# Shaping a nanobody against a Gordonia DUF3263 protein

The target is a DUF3263 domain-containing protein from Gordonia.

Target sequence: MTVHQLRPNNERRNLPADNQTTPLDFLAQWYRHGGGSDQEIFETFGITSREYFSHILETLDDEHSDFSVATVAAIRSVARRRLWLAS

Starting nanobody, numbered sequentially along the chain: QVQLVESGGGLVQPGGSLRLSCAASGSGILVLEMGWYRQAPGEQRESVASMDNKGTTNYADSVKGRFTISRDNAKNTVALQMNSLKPEDTAVYYCHALLFRGSRRVDYWGQGTQVTVSS

Co-folded model of the target and the binder:
């Protein structure tokens, strides 16, 4: 279970960049900045923003997360907006 | 349920060619890397070829120049073109995928397809 919490903009950002960042953890870090650029998403996961945000919405529909209800709502809102913009 | 469906194995003469194909299917998956492993009787399973989403490939030394991996990321498919086949290529070939299923990073394996290179 990837219940490891990623807190955007906390006082220390010493989490290493690696290939173990989950799609939800990435968005938890970036949702206040609009979800990350297309380039940042590609560098992290090797996929398009459309594929990424579709996966986020499916994950939120299929799984419970350890994020607060407010954070989940914000993440879902960003993902929906980014999919609309990519359509 | 995640499934990897392989096809394309069979019997071929030395110097011949085969093309293996594999598709990953399932809801809520994000495929990161796909590839092929093989195992001959009495031997350890070995990596043959792999490709990640950025197009980075890795090949076993024994197949370089003869085998070519390709992917269609939109369809979550991988193919292995095997040319100039030799008897030592005889093995069961397994499709492999590294993916996120939801938030979990997991490996999945196909059931295997037999490739036999013999006169």
């Amino acid at each position: 279970m990837t219940v490891h919490q990623l807190r955007p903009n906390n006082e220390r950002r010493n989490l290493p960049a690696d290939n173990q960042t989950t799609p939800l953890d990435f968005l938890a870090q970036w949702y206040r900045h609009g979800g990350g650029s297309d380039q940042e998403i590609f560098e992290t996961f090797g996929i398009t923003s459309r594929e990424y945000f579709s996966h986020i919405l499916e994950t939120l529909d299929d799984e419970h997360s350890d994020f607060s209800v407010a954070t989940v709502a914000a993440i879902r809102s960003v993902a929906r907006r980014r999919l609309w913009l990519a359509s | 349920q995640v499934q990897l469906v392989e096809s394309g194995g069979g019997l071929v003469q030395p110097g011949g060619s085969l093309r293996l194909s594999c598709a990953a299917s399932g809801s809520g998956i994000l495929v990161l890397e796909m590839g092929w492993y093989r195992q001959a009787p009495g031997e350890q399973r070995e990596s043959v070829a792999s490709m990640d989403n950025k197009g980075t490939t890795n090949y076993a030394d024994s197949v370089k120049g003869r085998f070519t991996i390709s992917r269609d990321n939109a369809k979550n498919t991988v193919a292995l073109q095997m040319n100039s086949l030799k008897p030592e290529d005889t093995a069961v070939y397994y499709c492999h995928a590294l993916l996120f299923r939801g938030s979990r990073r997991v490996d999945y394996w196909g059931q295997g397809t037999q490739v036999t290179v013999s006169s």

The structures and binding effects described here, however plausible, are computed predictions and have not been measured.

## The three binding loops

When G28L + R105N is introduced into the starting nanobody, our first incumbent, the predicted complex is far weaker. G28, in CDR1, only grazed the target's H55 and E58, while R105, in CDR3, hydrogen-bonded to the backbone of target N19. The variant has no reliable pose, and either change could be responsible.

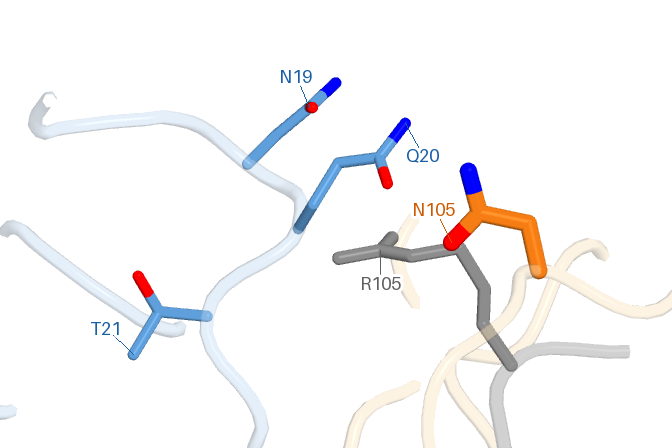
R105N overlaid on the earlier pose near target N19, Q20 and T21, with the old side chain gray, the new one orange and target residues blue. Throughout, dashed lines are the polar contacts of just the one model drawn; the description keeps to bonds found in a majority of the models.

For predicted binding, F100P is harmful. This CDR3 phenylalanine rested against the target's T22, P23 and F45. Proline removes the aromatic ring and constrains the backbone, which may be why the variant cannot be placed with confidence.

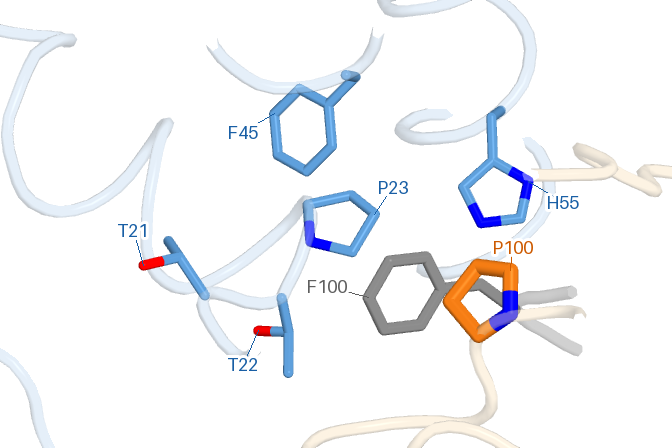
F100P overlaid on the earlier pose, near target T22, P23 and F45.

The L30F + K54V variant is predicted to bind far less strongly than the incumbent. L30 in CDR1 sat against target I47 and H55. K54 in CDR2 lay along target F42, E43 and G46, hydrogen-bonding to the E43 backbone. Crowding at 30 or lost reach at 54 could be the cause, but no dependable pose emerges.

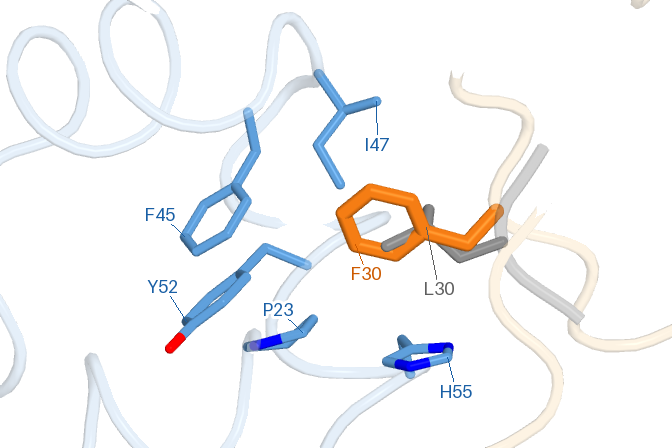
L30F among target P23, I47 and H55.

With G28S + R104P, the modelled complex is much weaker and its arrangement uncertain. G28 hardly met the target and R104 had no lasting contact, so lost interactions explain little. Proline might distort CDR3, though serine could also contribute.

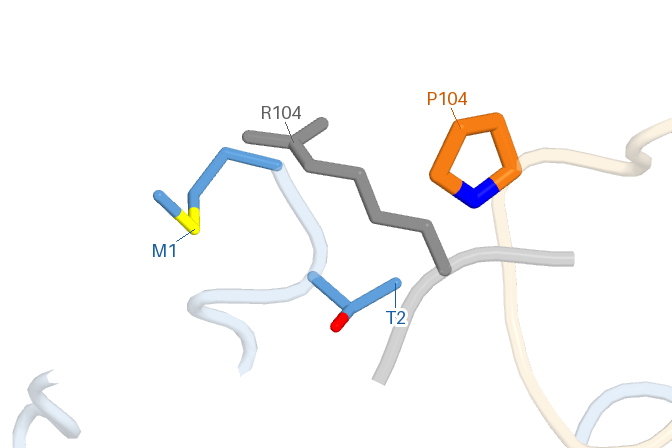
R104P overlaid on the earlier pose, near target M1 and T2.

## The edges of the interface

L32I is inconsequential for predicted binding. The CDR1 leucine only brushed target F45, and isoleucine loses that touch as the pose shifts. So faint a contact apparently contributes little.

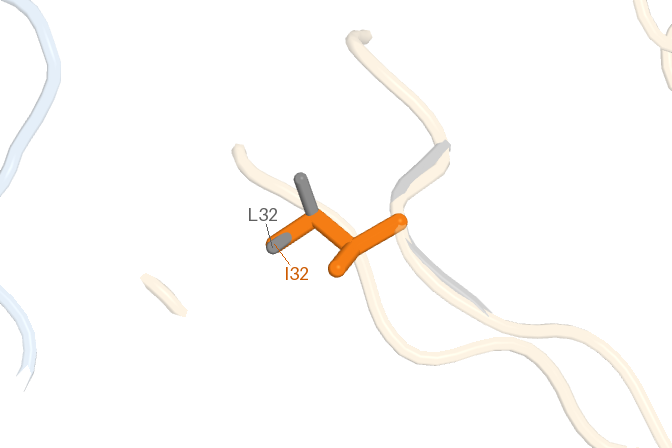
L32I, with the old binder overlaid on the new pose and no target residue close enough to draw.

The N58D variant is expected to bind about as strongly as the incumbent. The pose moves, but neither residue at this CDR2 position holds a target contact, leaving the new charge without a partner.

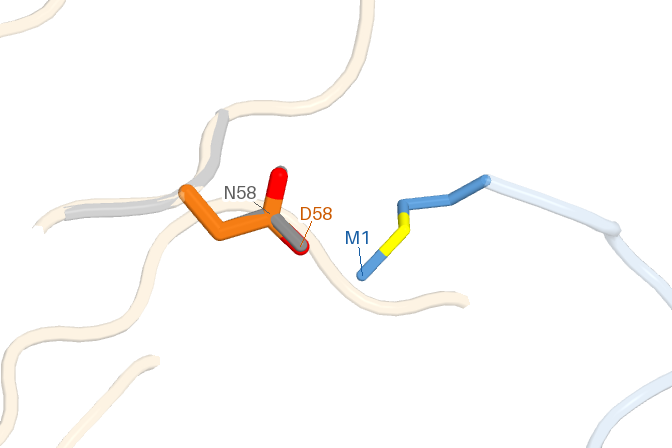
N58D near target M1, with the old binder overlaid on the new pose.

## CDR1, CDR2 and the target's helices

When G28A + K54F is introduced, the predicted complex is far tighter, and this becomes the incumbent. A28 nestles against target E58 and D62, with a backbone hydrogen bond to E58. F54 gives up lysine's hydrogen bond but still covers target F42, E43 and G46, a patch that plausibly suits a flat ring.

In the shifted pose, binder S27 also hydrogen-bonds to target D62, and binder L30 reaches target P23. The two changes arrive together, so they share the credit.

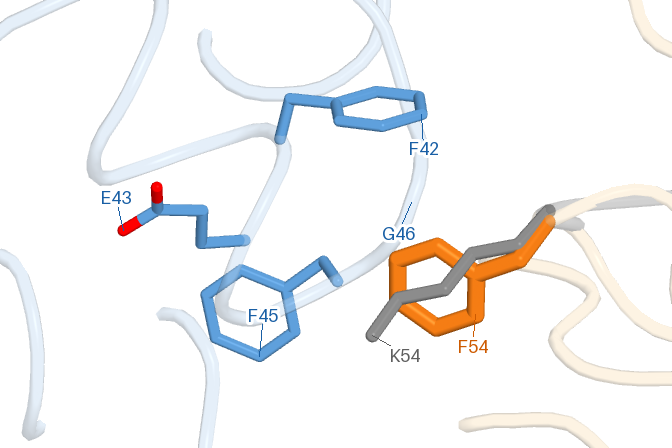
K54F beside target F42, E43, F45 and G46, with the old binder overlaid on the new pose.

For modelled binding, E33V makes little difference. The CDR1 glutamate had no stable partner, and valine merely skims target R12 after the pose adjusts.

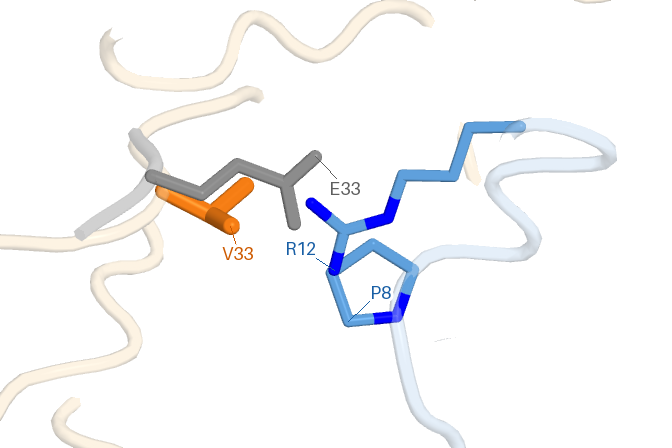
E33V near target P8 and R12.

## The aromatic contacts and the CDR3 flank

The F54L + F100L variant is predicted to bind much less strongly than the incumbent. F54 covered target F42, E43 and G46, and F100 lay against target Q20, T22, P23 and F45. Leucine keeps the hydrophobicity without the broad ring face, and no convincing pose remains. The loss cannot be assigned to either site alone.

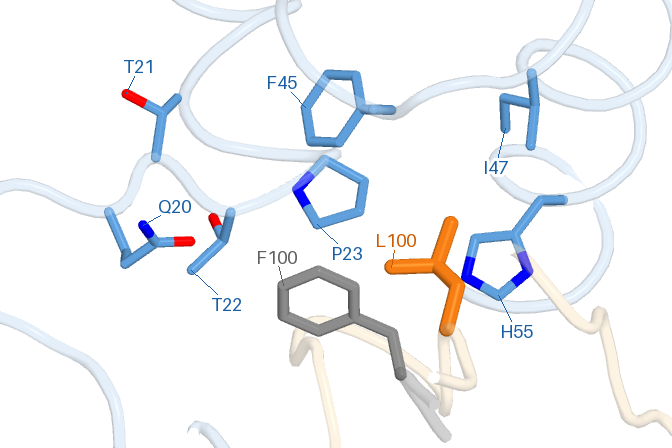
F100L among target Q20, T22, P23 and F45.

With D107N, the computed complex is about as tight as before. The CDR3 aspartate formed a salt bridge with target R7, and neutral asparagine lets go. That bridge, to a residue in a target loop, appears dispensable.

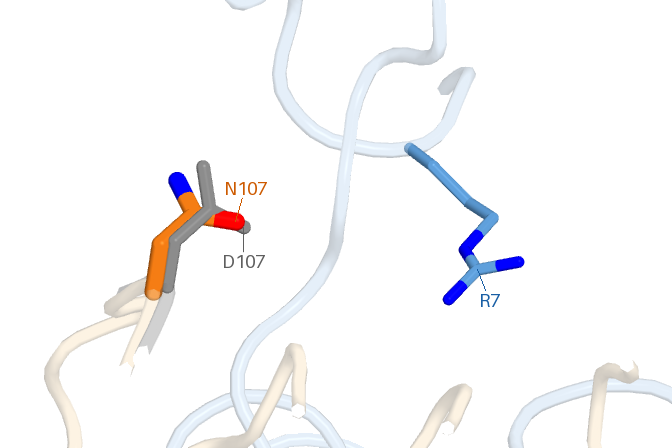
D107N beside target R7.

## Around the acidic helix

A28D + S50K is harmful to predicted binding. D28 keeps the backbone bond to target E58 and adds hydrogen bonds to H55 and T59, but brings a negative charge close to the target's E58, D62 and E63. The pose shifts, and the binder loses S27's bond to D62 and L30's contact with P23. Repulsion is a likely cause, although CDR2 position 50, out of contact before and after, could act indirectly.

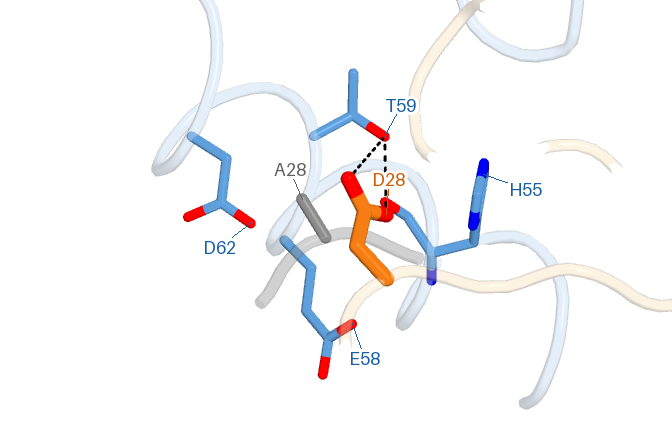
A28D among target H55, E58, T59 and D62.

The I29L variant is expected to bind far less strongly than the incumbent. I29 had only glancing contact with target H55 and E58, and leucine has none that persists. In the altered pose, binder A28 gains a backbone bond to H55 while S27 loses its bond to D62. Isoleucine's branching may help hold CDR1 in shape.

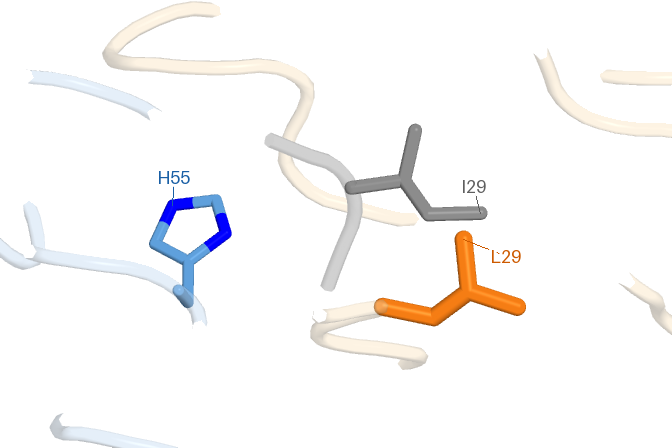
I29L near target H55.

## Across the binding face

When N58D is introduced again, now on the current incumbent, the predicted complex is essentially no tighter or weaker. The pose shifts and the previously unengaged position comes just within reach of target R13, apparently too loosely to matter.

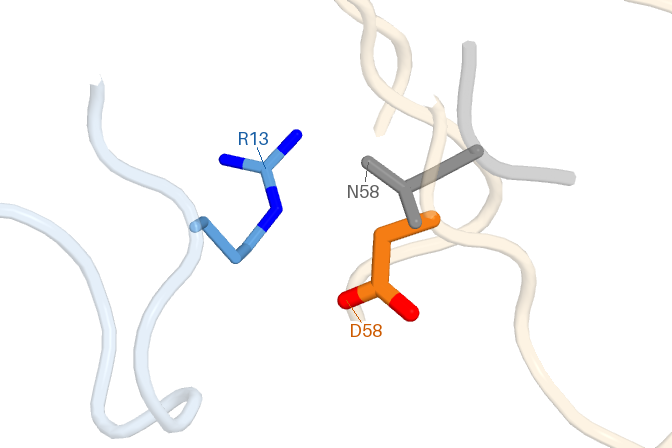
N58D near target R13.

For predicted binding, S27L + L98M is very harmful. Leucine cannot supply S27's side-chain hydrogen bond to target D62, while methionine replaces a CDR3 leucine that leaned on target P16. The lost bond is a tempting explanation, but without a trustworthy pose or separate trials it remains a guess.

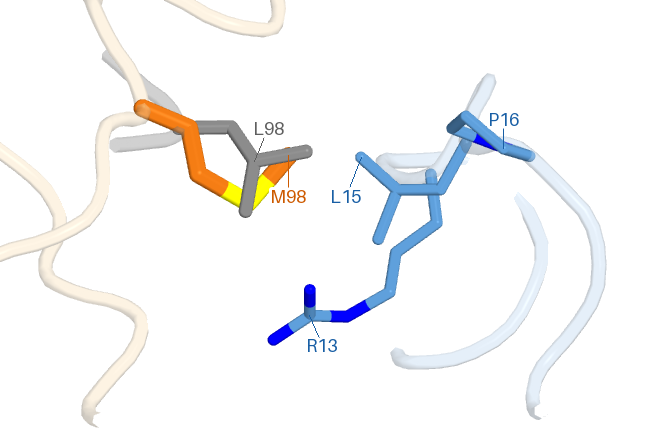
L98M near target R13, L15 and P16.

The A28G + L32I variant is predicted to bind less strongly than the incumbent. G28 only skirts the helix that alanine gripped, and I32 drops faint contacts with target Q20 and F45. As the pose moves, binder F54 picks up F45, but binder S27, L30 and F100 lose target D62, P23 and F45 respectively. Since L32I was neutral on the starting design, losing alanine is the likelier cause.

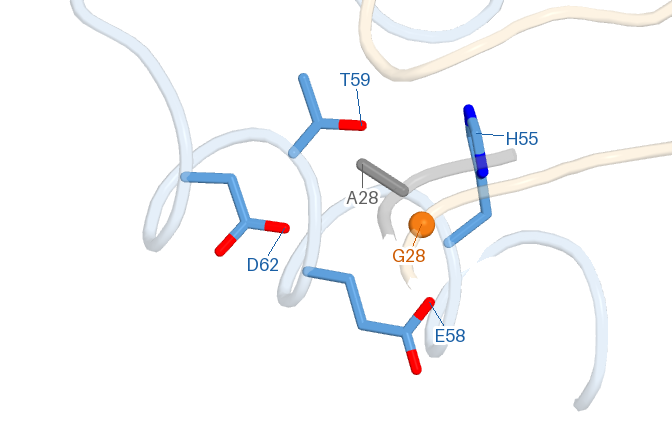
A28G beside target H55, E58, T59 and D62.

## CDR3 and the target's N-terminal stretch

With R105S, the modelled complex is far weaker. In the incumbent, R105 lies against target P16 and hydrogen-bonds to its backbone. Serine touches target A17 instead, the pose shifts, and binder L30 leaves target P23. Arginine's reach probably matters, which would also fit the earlier result with R105N.

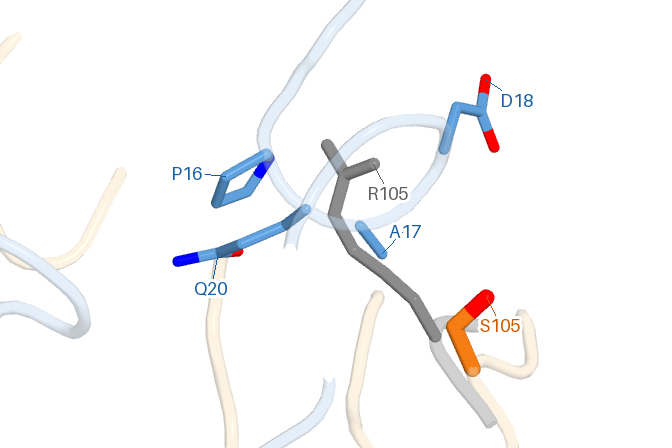
R105S near target P16, A17, D18 and Q20.

F100I is very harmful to predicted binding. The ring's contacts with target Q20, T22, P23 and F45 give way to an unresolved pose. Together with the proline and leucine trials, this suggests that the site needs aromatic size and shape as well as hydrophobicity.

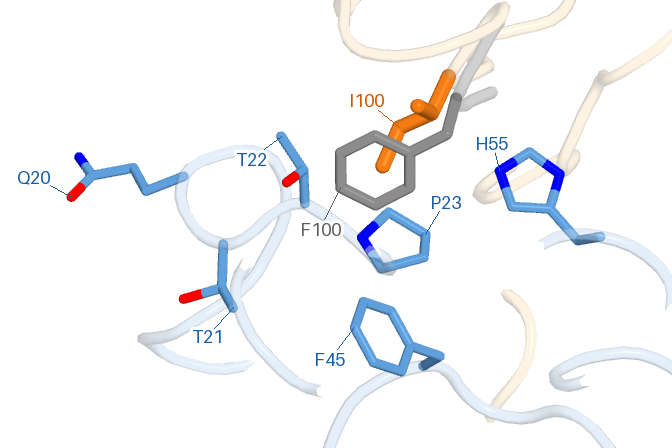
F100I among target Q20, T22, P23 and F45.

The L98D variant is predicted to bind more strongly than the incumbent, and takes its place. Leucine's contact with target P16 disappears and aspartate finds no steady partner, so its own contacts do not explain the gain. The pose shifts, and a negative charge may suit the target's arginine-rich N-terminal stretch, but that is conjecture.

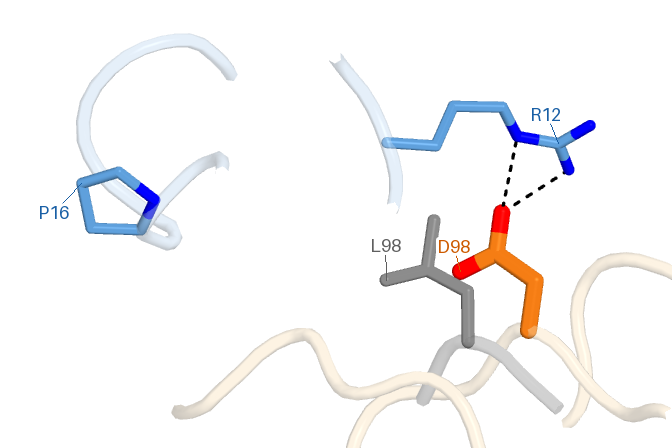
L98D near target R12 and P16.

## What this target wants

The best design carries G28A + K54F + L98D. It is predicted to bind far better than the start, with moderate confidence in the modelled interface.

Final sequence: QVQLVESGGGLVQPGGSLRLSCAASGSAILVLEMGWYRQAPGEQRESVASMDNFGTTNYADSVKGRFTISRDNAKNTVALQMNSLKPEDTAVYYCHADLFRGSRRVDYWGQGTQVTVSS

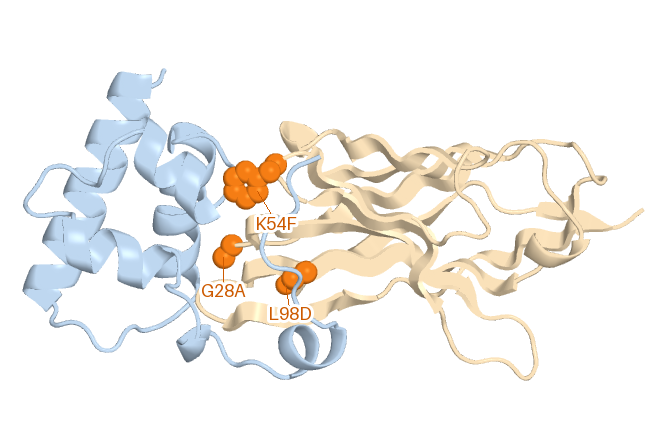
The final complex, with the target pale blue, the binder pale orange and side chains that differ from the start as orange spheres.

The predictions favor a compact, uncharged CDR1 against the target's acidic helix. Binder S27 hydrogen-bonds to D62, A28 makes backbone bonds to H55 and E58, and L30 fits against P23, I47 and H55, with isoleucine preferred next door at 29. CDR3 holds the same region: binder R101 forms a salt bridge with target D62, G102 bonds to H55, and S103 bonds to E63, though these three were never varied.

They also favor phenylalanine at binder position 100, against target T22 and P23, and less conclusively at 54, over target F42, E43 and G46, where binder N53 bonds to the nearby F45 backbone. Aspartate is preferred to leucine at binder position 98. Arginine is preferred at 105, with the caveat that in the final pose it sits near the like charge of target R7. Binder positions 32, 33, 58 and 107 tolerate the changes tried.

On these predictions, avoid trading the ring at 100 for an aliphatic side chain, shortening R105 or swapping I29 for leucine. More tentatively, avoid glycine or an acid at 28, and any change that pulls S27 away from the target's D62.